# A minibinder against a Hathewaya PRC-barrel domain-containing protein

A tyrosine at the head of a long strand marked the site on this target, a PRC-barrel domain-containing protein from Hathewaya. The structures and binding effects described here are computed estimates that only experiments could confirm.

Target sequence: MYRIRDFYGKNIINEKGKIIGKVVDIIIDINNCNICGFSGKKNGLFSKEFYVLKKDLIYIGESIVTRRLCKKEMFTFNKIKGMEVVNLKGDVIGILEDILFCEEEFKILGLMLCENFFKNYVVGKRIVLLKDIILGESEVLFINKQPYYFYSKLNFSKDKGECDEKN

Starting binder, 89 residues: MSRRNYEVFIDAPADQGDDLDDILAITTYLIAEAFELSEDDTDSLFDELRAAYDGDSPNASRDGNTLRVPKEDDDGDLIEINIHIRYLD

A model of the two together, with the target as the first chain:
């Protein structure tokens, strides 16, 4: 189970063992809900992004080893990160913050929305599925009734204090 | 004796068919991040949640849409992870 932040800054290495850059983004295919590779940058001012496709990767671990680069611009998560997500009523339900995906299949599980309200003691996340969004030029349209809401808190209880509550 | 409860609340869109495995995977990931679980403990948690939902877990239980998973912290104290799934209309 990974987030895109788990890959940021990993070295991208060619078959000869030379470091060619570092990961700066992840290539996504919204239609198939898949991760298709990574984007990288060389150190230096005004370096251009380069892309490495999943099909060309030899190894993924502490570093990423690739057979070749792809110079064709690819669609990446940072192109939509920070966009507002708007429901069909026009309400902003969150801001795209992060992406959750499965390591074994590179399957996208969901997109995490930034929780904008800071309520005391409660940390909440809204999660949307890729099938439920439509990309616009400046915002993302959410077409389902509601996102997934995930809330968690740590409580202390003495025996049986909170266990007897019925629906 | 005092024990800690870690309460997880999931408000899910109603009746989306095959979403349960995705809900459990996302829930497992978020718990694993909150407790900084190892990869092995994360896989174990997912298996326990799946088994509890199916009624097959020896250590975890299900009461309607609530899953209860006992865990030990680093000091050996018991923590009960309670996962409440509510389907929204």

That tyrosine was target Y148. The binder's first strand paired with target Y149 to S157, while its first helix lay against target R3, L100, I127 and F150. Each round was compared with the parent sequence, the best design up to that point. All mutations refer to the binder.

## Round 1: I10V+D22Y+I26L

In terms of binding the target, I10V+D22Y+I26L presumably left the binder on par with the parent sequence, which was kept. Strand residue V10 still met target F150, and helix residue L26 still met target I127. Y22 exchanged a salt bridge with target K107 for packing on L109, L129 and Y148. Binder D19 and I23 lost hold of target Y148, perhaps offsetting that gain.

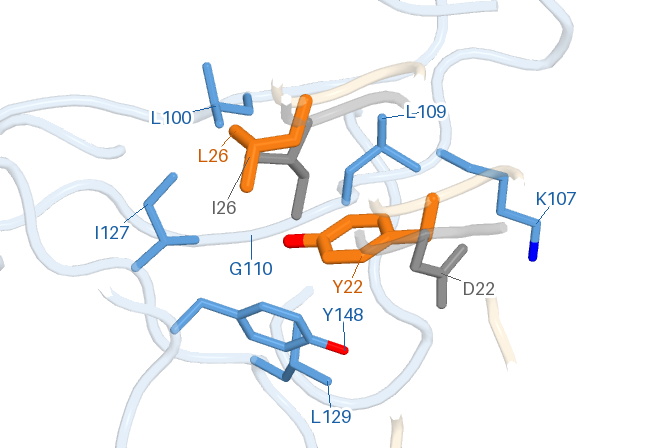
D22Y+I26L near target K107, L109, I127 and Y148, with old side chains gray, new ones orange and target residues blue. These views use one predicted model apiece and draw its polar contacts as dashes; the text follows the consensus of the predictions, so the two can differ.

## Round 2: R4K+P13M+L30P

The prediction for R4K+P13M+L30P was a regression from the parent sequence, and the mutations were dropped. The original residues had touched target L154 and F156 (R4), P147 and Y148 (P13), and F150 (L30). The variant could not be placed reliably on the target. Proline may have disrupted the first helix, though it was not tested alone.

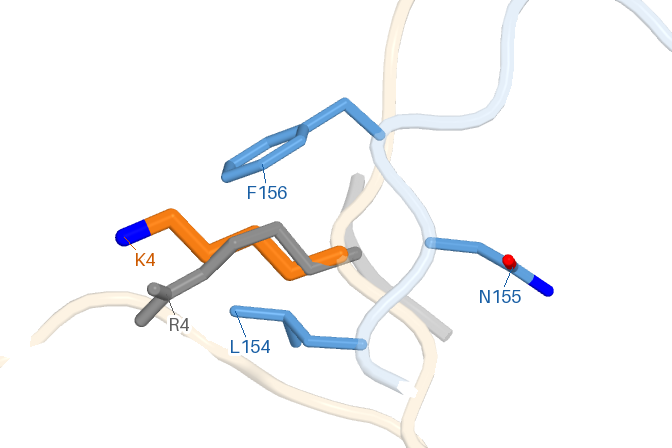
R4K beside target L154, N155 and F156.

## Round 3: E7D+D19E+L30Y

Carrying E7D+D19E+L30Y, the binder was expected to bind like the parent sequence, so nothing was carried forward. Y30 kept target F150 and added hydrogen bonds to S152 and the V123 backbone, while loop residue E19 gained a salt bridge with target K131. However, binder positions 3, 5 and 7 lost their backbone bonds to the target strand, possibly cancelling the benefit.

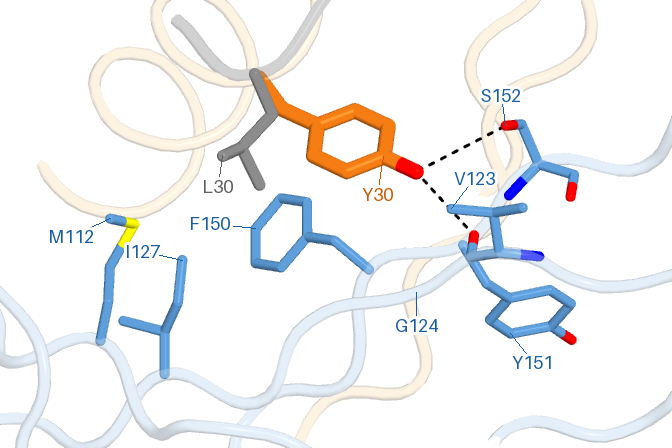
L30Y among target V123, F150, Y151 and S152.

## Round 4: E39Q

E39Q made the binder superior to the parent sequence in predicted binding and was adopted. In the second helix, E39 had sat close to target E103, another negative charge. The similarly sized but neutral glutamine packed against target Y2, and probably relieved that repulsion.

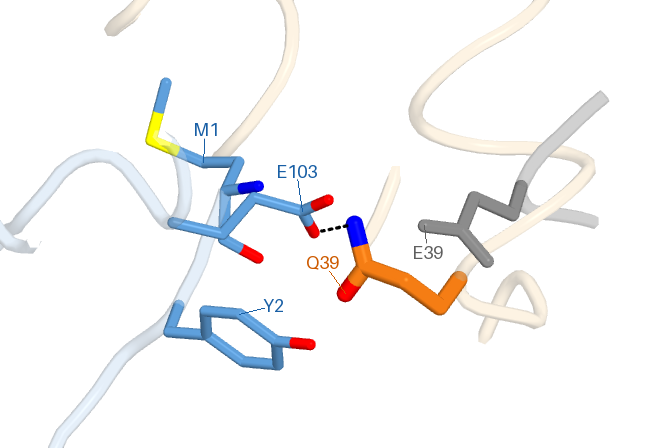
E39Q near target M1, Y2 and E103.

## Round 5: S2R+D22A+I26G

S2R+D22A+I26G was a computed improvement on the parent sequence and replaced it. R2 only grazed target D159. D22 had by now only brushed target L109, whereas A22 rested on Y148. G26 gave up most of the isoleucine's packing on target L100, I127 and F150, but binder D21 gained a salt bridge with target K107 and contact with L109. Smaller side chains may have let the helix settle differently, although no single mutation could be credited.

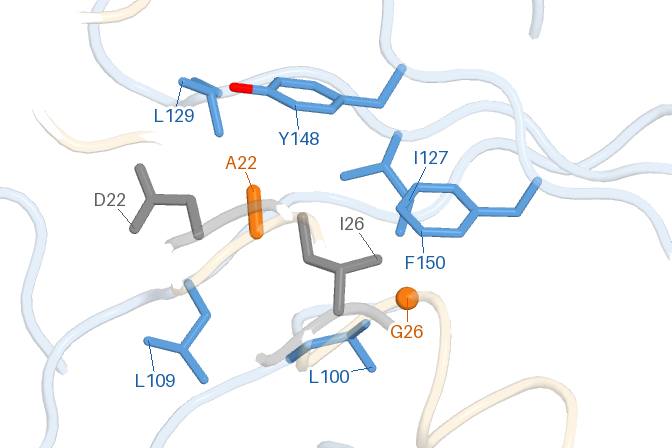
I26G+D22A facing target L100, L109, I127, Y148 and F150.

## Round 6: A22H+I23V+Y29F

With A22H+I23V+Y29F, the binder was predicted to bind worse than the parent sequence, which stood. In the first helix, H22 left target Y148 for L109 and L129, while V23 stayed on Y148. F29, lacking the hydroxyl, lost the hydrogen bond to target R5 and contact with L100 and K125. The changes at either 22 or 29 could have been responsible.

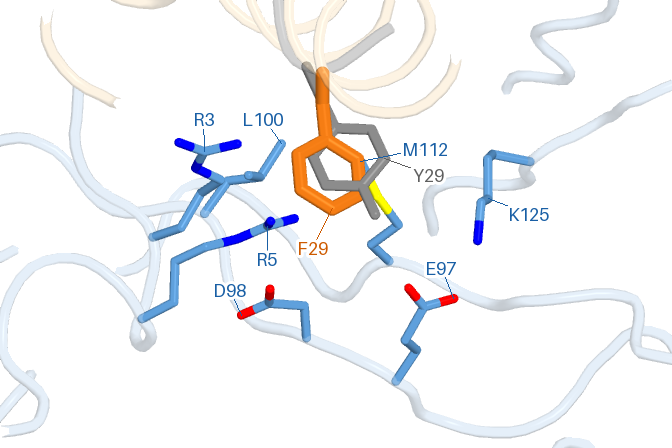
Y29F near target R3, R5, L100, M112 and K125.

## Round 7: D19E+Y29A

For target binding, D19E+Y29A presumably put the binder level with the parent sequence, and it was not retained. The longer E19 reached target Y148, which D19 had hardly touched. A29 kept only target L100, giving up R3, R5, M112 and K125. The contacts did not explain why losing so much cost so little.

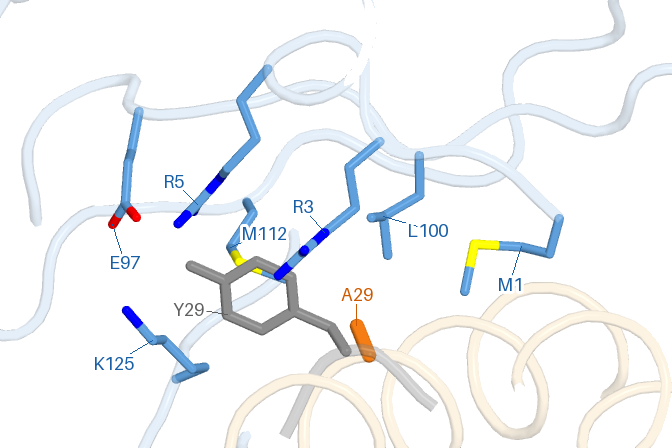
Y29A opposite target R3, R5, L100 and M112.

## Round 8: L30K

L30K brought essentially no predicted change from the parent sequence, which remained in place. Lysine packed on target F150 and Y151 as leucine had, probably through the hydrocarbon part of its side chain. Binder Y29 lost its hydrogen bond to target R5, and binder E33 its salt bridge to target R3, without evident cost.

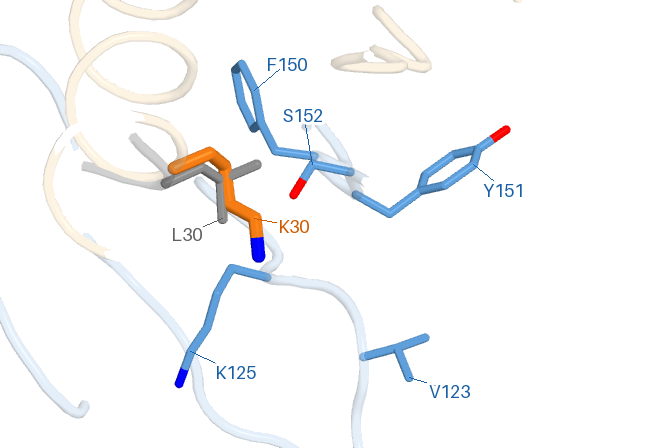
L30K beside target F150, Y151 and S152.

## Round 9: D19Y+E33D+F46M

Carrying D19Y+E33D+F46M, the binder was modelled as binding far worse than the parent sequence, and the set was discarded. Y19 packed on target Y148, while the shorter D33 kept a salt bridge to target R3 but not R5. In the second helix, F46 had covered target M1 and L109, whereas M46 only skimmed M1. Binder A25 also left target L100 and L109, and D21 left target K107, suggesting that this hydrophobic patch had loosened.

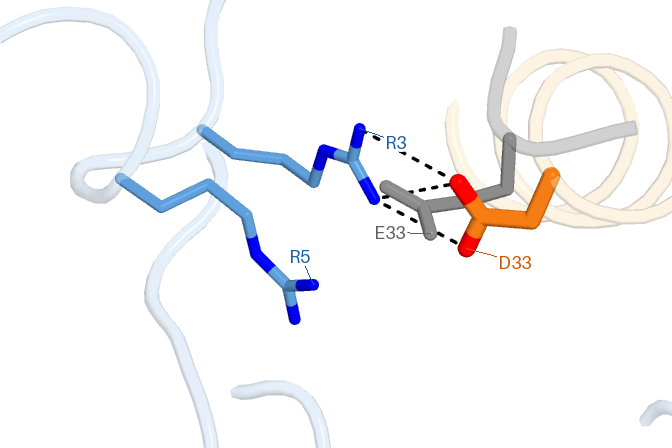
E33D facing target R3 and R5.

## Round 10: F9L+A25E+G26P

F9L+A25E+G26P left the binder far inferior to the parent sequence in predicted binding and was rejected. No dependable bound arrangement emerged. F9 had lain on target Y151 and K153, and A25 on target L100 and L109. A charge against those leucines, a proline within the helix or the loss of the aromatic ring could each have contributed.

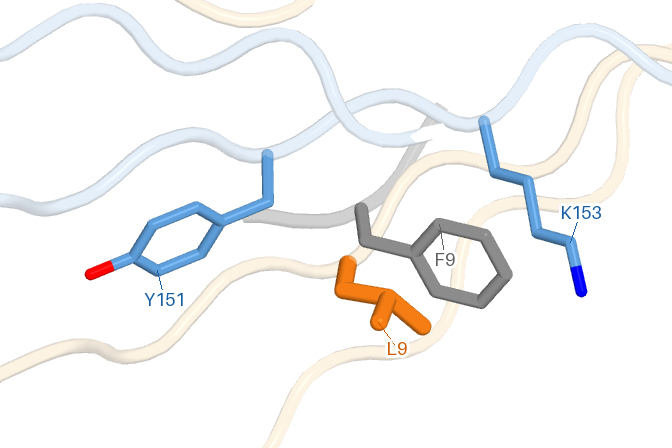
F9L next to target Y151 and K153.

## Round 11: R4I+Q16S

The estimate for R4I+Q16S was an improvement on the parent sequence, and both mutations were kept. Neither old residue had a stable target contact in that parent. I4, a branched hydrophobic residue well suited to strands, packed on target L154 and F156, while loop residue S16 met target Y148. Binder R2 also reached target F156, and binder D15 hydrogen-bonded to target N144. Both ends of the paired strand thus appeared better anchored.

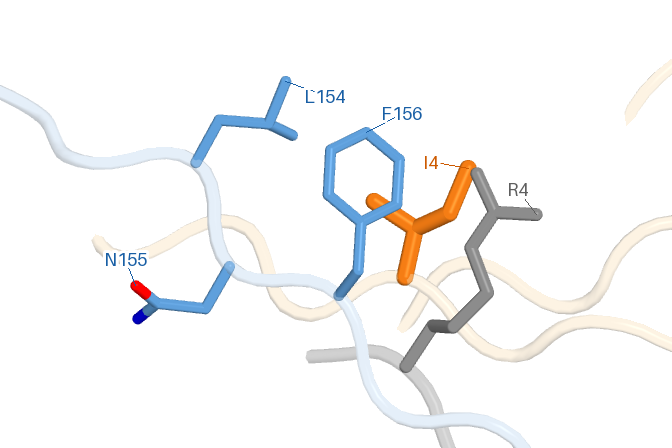
R4I against target L154, N155 and F156.

## Round 12: Y29T+L88Y

With Y29T+L88Y, the binder was expected to bind far worse than the parent sequence, which was retained. T29 kept target M112 but lost R3, R5 and L100. In the fourth strand, Y88 kept target Q146 and bonded to the P147 backbone, while binder D15 lost target N144. Since alanine had been tolerated at 29, ring loss alone seemed an insufficient explanation. Threonine's poor fit to helices or the bulkier Y88 may have mattered.

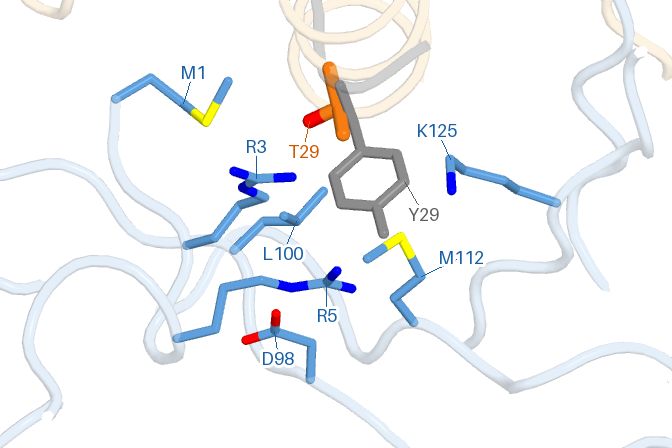
Y29T near target R3, R5, L100 and M112.

## Round 13: Y6D+Y29F+D43E

In binding the target, Y6D+Y29F+D43E presumably fell below the parent sequence, and it was set aside. D6 lost the tyrosine's hydrogen bond to target S152 and its packing along S152 to L154. The strand pairing slipped by two residues, with binder R3 now bonding to target N155 instead of S157, which suggested that Y6 helped hold the register. F29 again lost the bond to target R5. E43 lost a bond to the target M1 backbone and remained near the like charge of E103.

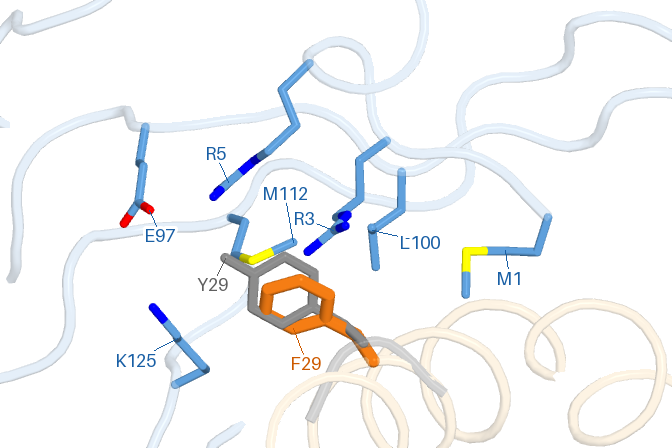
Y29F among target R3, R5, L100 and M112.

## Round 14: N5R+I10V+D43S

N5R+I10V+D43S gave a predicted improvement on the parent sequence and took its place. Binder R5 preserved the backbone bond to target N155, and V10 the packing on target F150. In the second helix, S43 kept the bond to the target M1 backbone and replaced an unfavorable charge pairing with a hydrogen bond to target E103. This echoed E39Q and was the likeliest explanation, though it was not isolated.

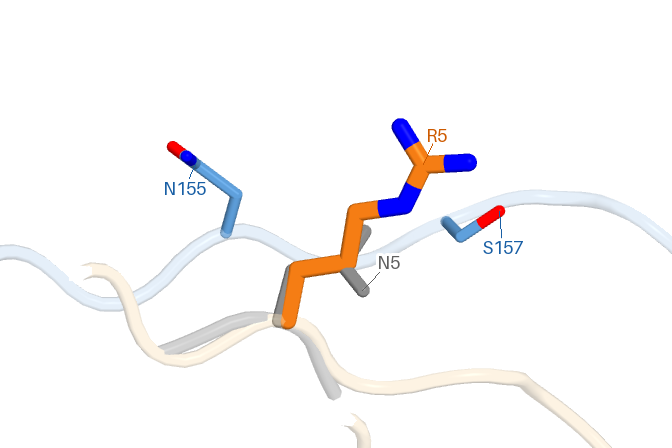
N5R alongside target N155 and S157.

## Round 15: F9M+D15L

Carrying F9M+D15L, the binder was computed to bind worse than the parent sequence, so neither mutation was kept. M9 held its backbone bond and packing with target Y151 but lost K153. Leucine at 15 could not reproduce the aspartate's hydrogen bond to target N144, and neighboring S16 left target Y148. Either the strand or the loop may have been weakened.

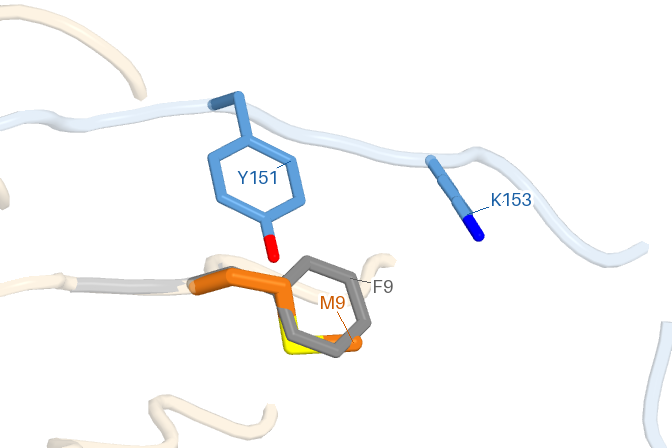
F9M beside target Y151 and K153.

## Round 16: E33D

E33D alone left predicted binding on par with the parent sequence, which was kept. E33 had bridged target R3 and R5, while the shorter D33 reached only the latter. One salt bridge apparently sufficed, making this mutation an unlikely sole cause of the drop in round 9.

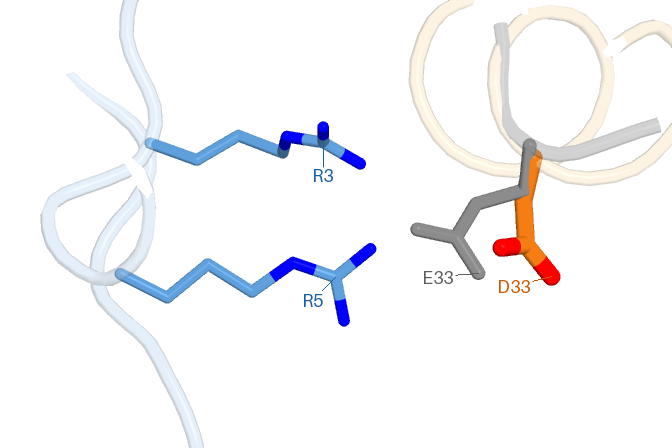
E33D opposite target R3 and R5.

## The resulting design

The best design came from round 14 and carried S2R+R4I+N5R+I10V+Q16S+D22A+I26G+E39Q+D43S. Its predicted binding was far better than that of the starting binder, and its interface was modelled with confidence.

Final sequence: MRRIRYEVFVDAPADSGDDLDAILAGTTYLIAEAFELSQDDTSSLFDELRAAYDGDSPNASRDGNTLRVPKEDDDGDLIEINIHIRYLD

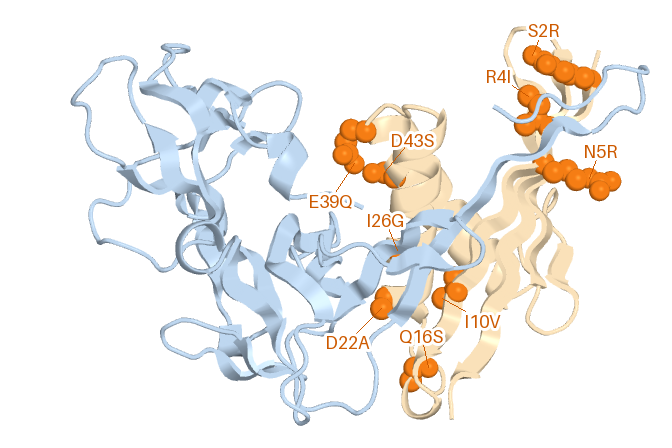
The whole final complex, with the target pale blue, the binder pale orange and side chains that differ from the start as orange spheres.

## What the target wanted

The predictions favored a binder strand paired with target Y149 to S157, with hydrophobic I4 on target L154 and F156, aromatic residues at binder 6 and 9, and valine or isoleucine at 10. In the following loop, they favored polar D15 and S16 beside target N144 and Y148.

In the first helix, the favored design had small residues at 22, 25 and 26, tyrosine at 29 and an acid at 33 facing the target's arginines. Position 30 accepted leucine, lysine or tyrosine. In the second helix, it had F46 over target M1 and L109, and neutral polar residues at 39 and 43.

The predictions argued against acids near target E103, prolines in the first helix, charge at binder 25, and phenylalanine or threonine at 29. Of these, only the removal of the acid at 39 was tested on its own.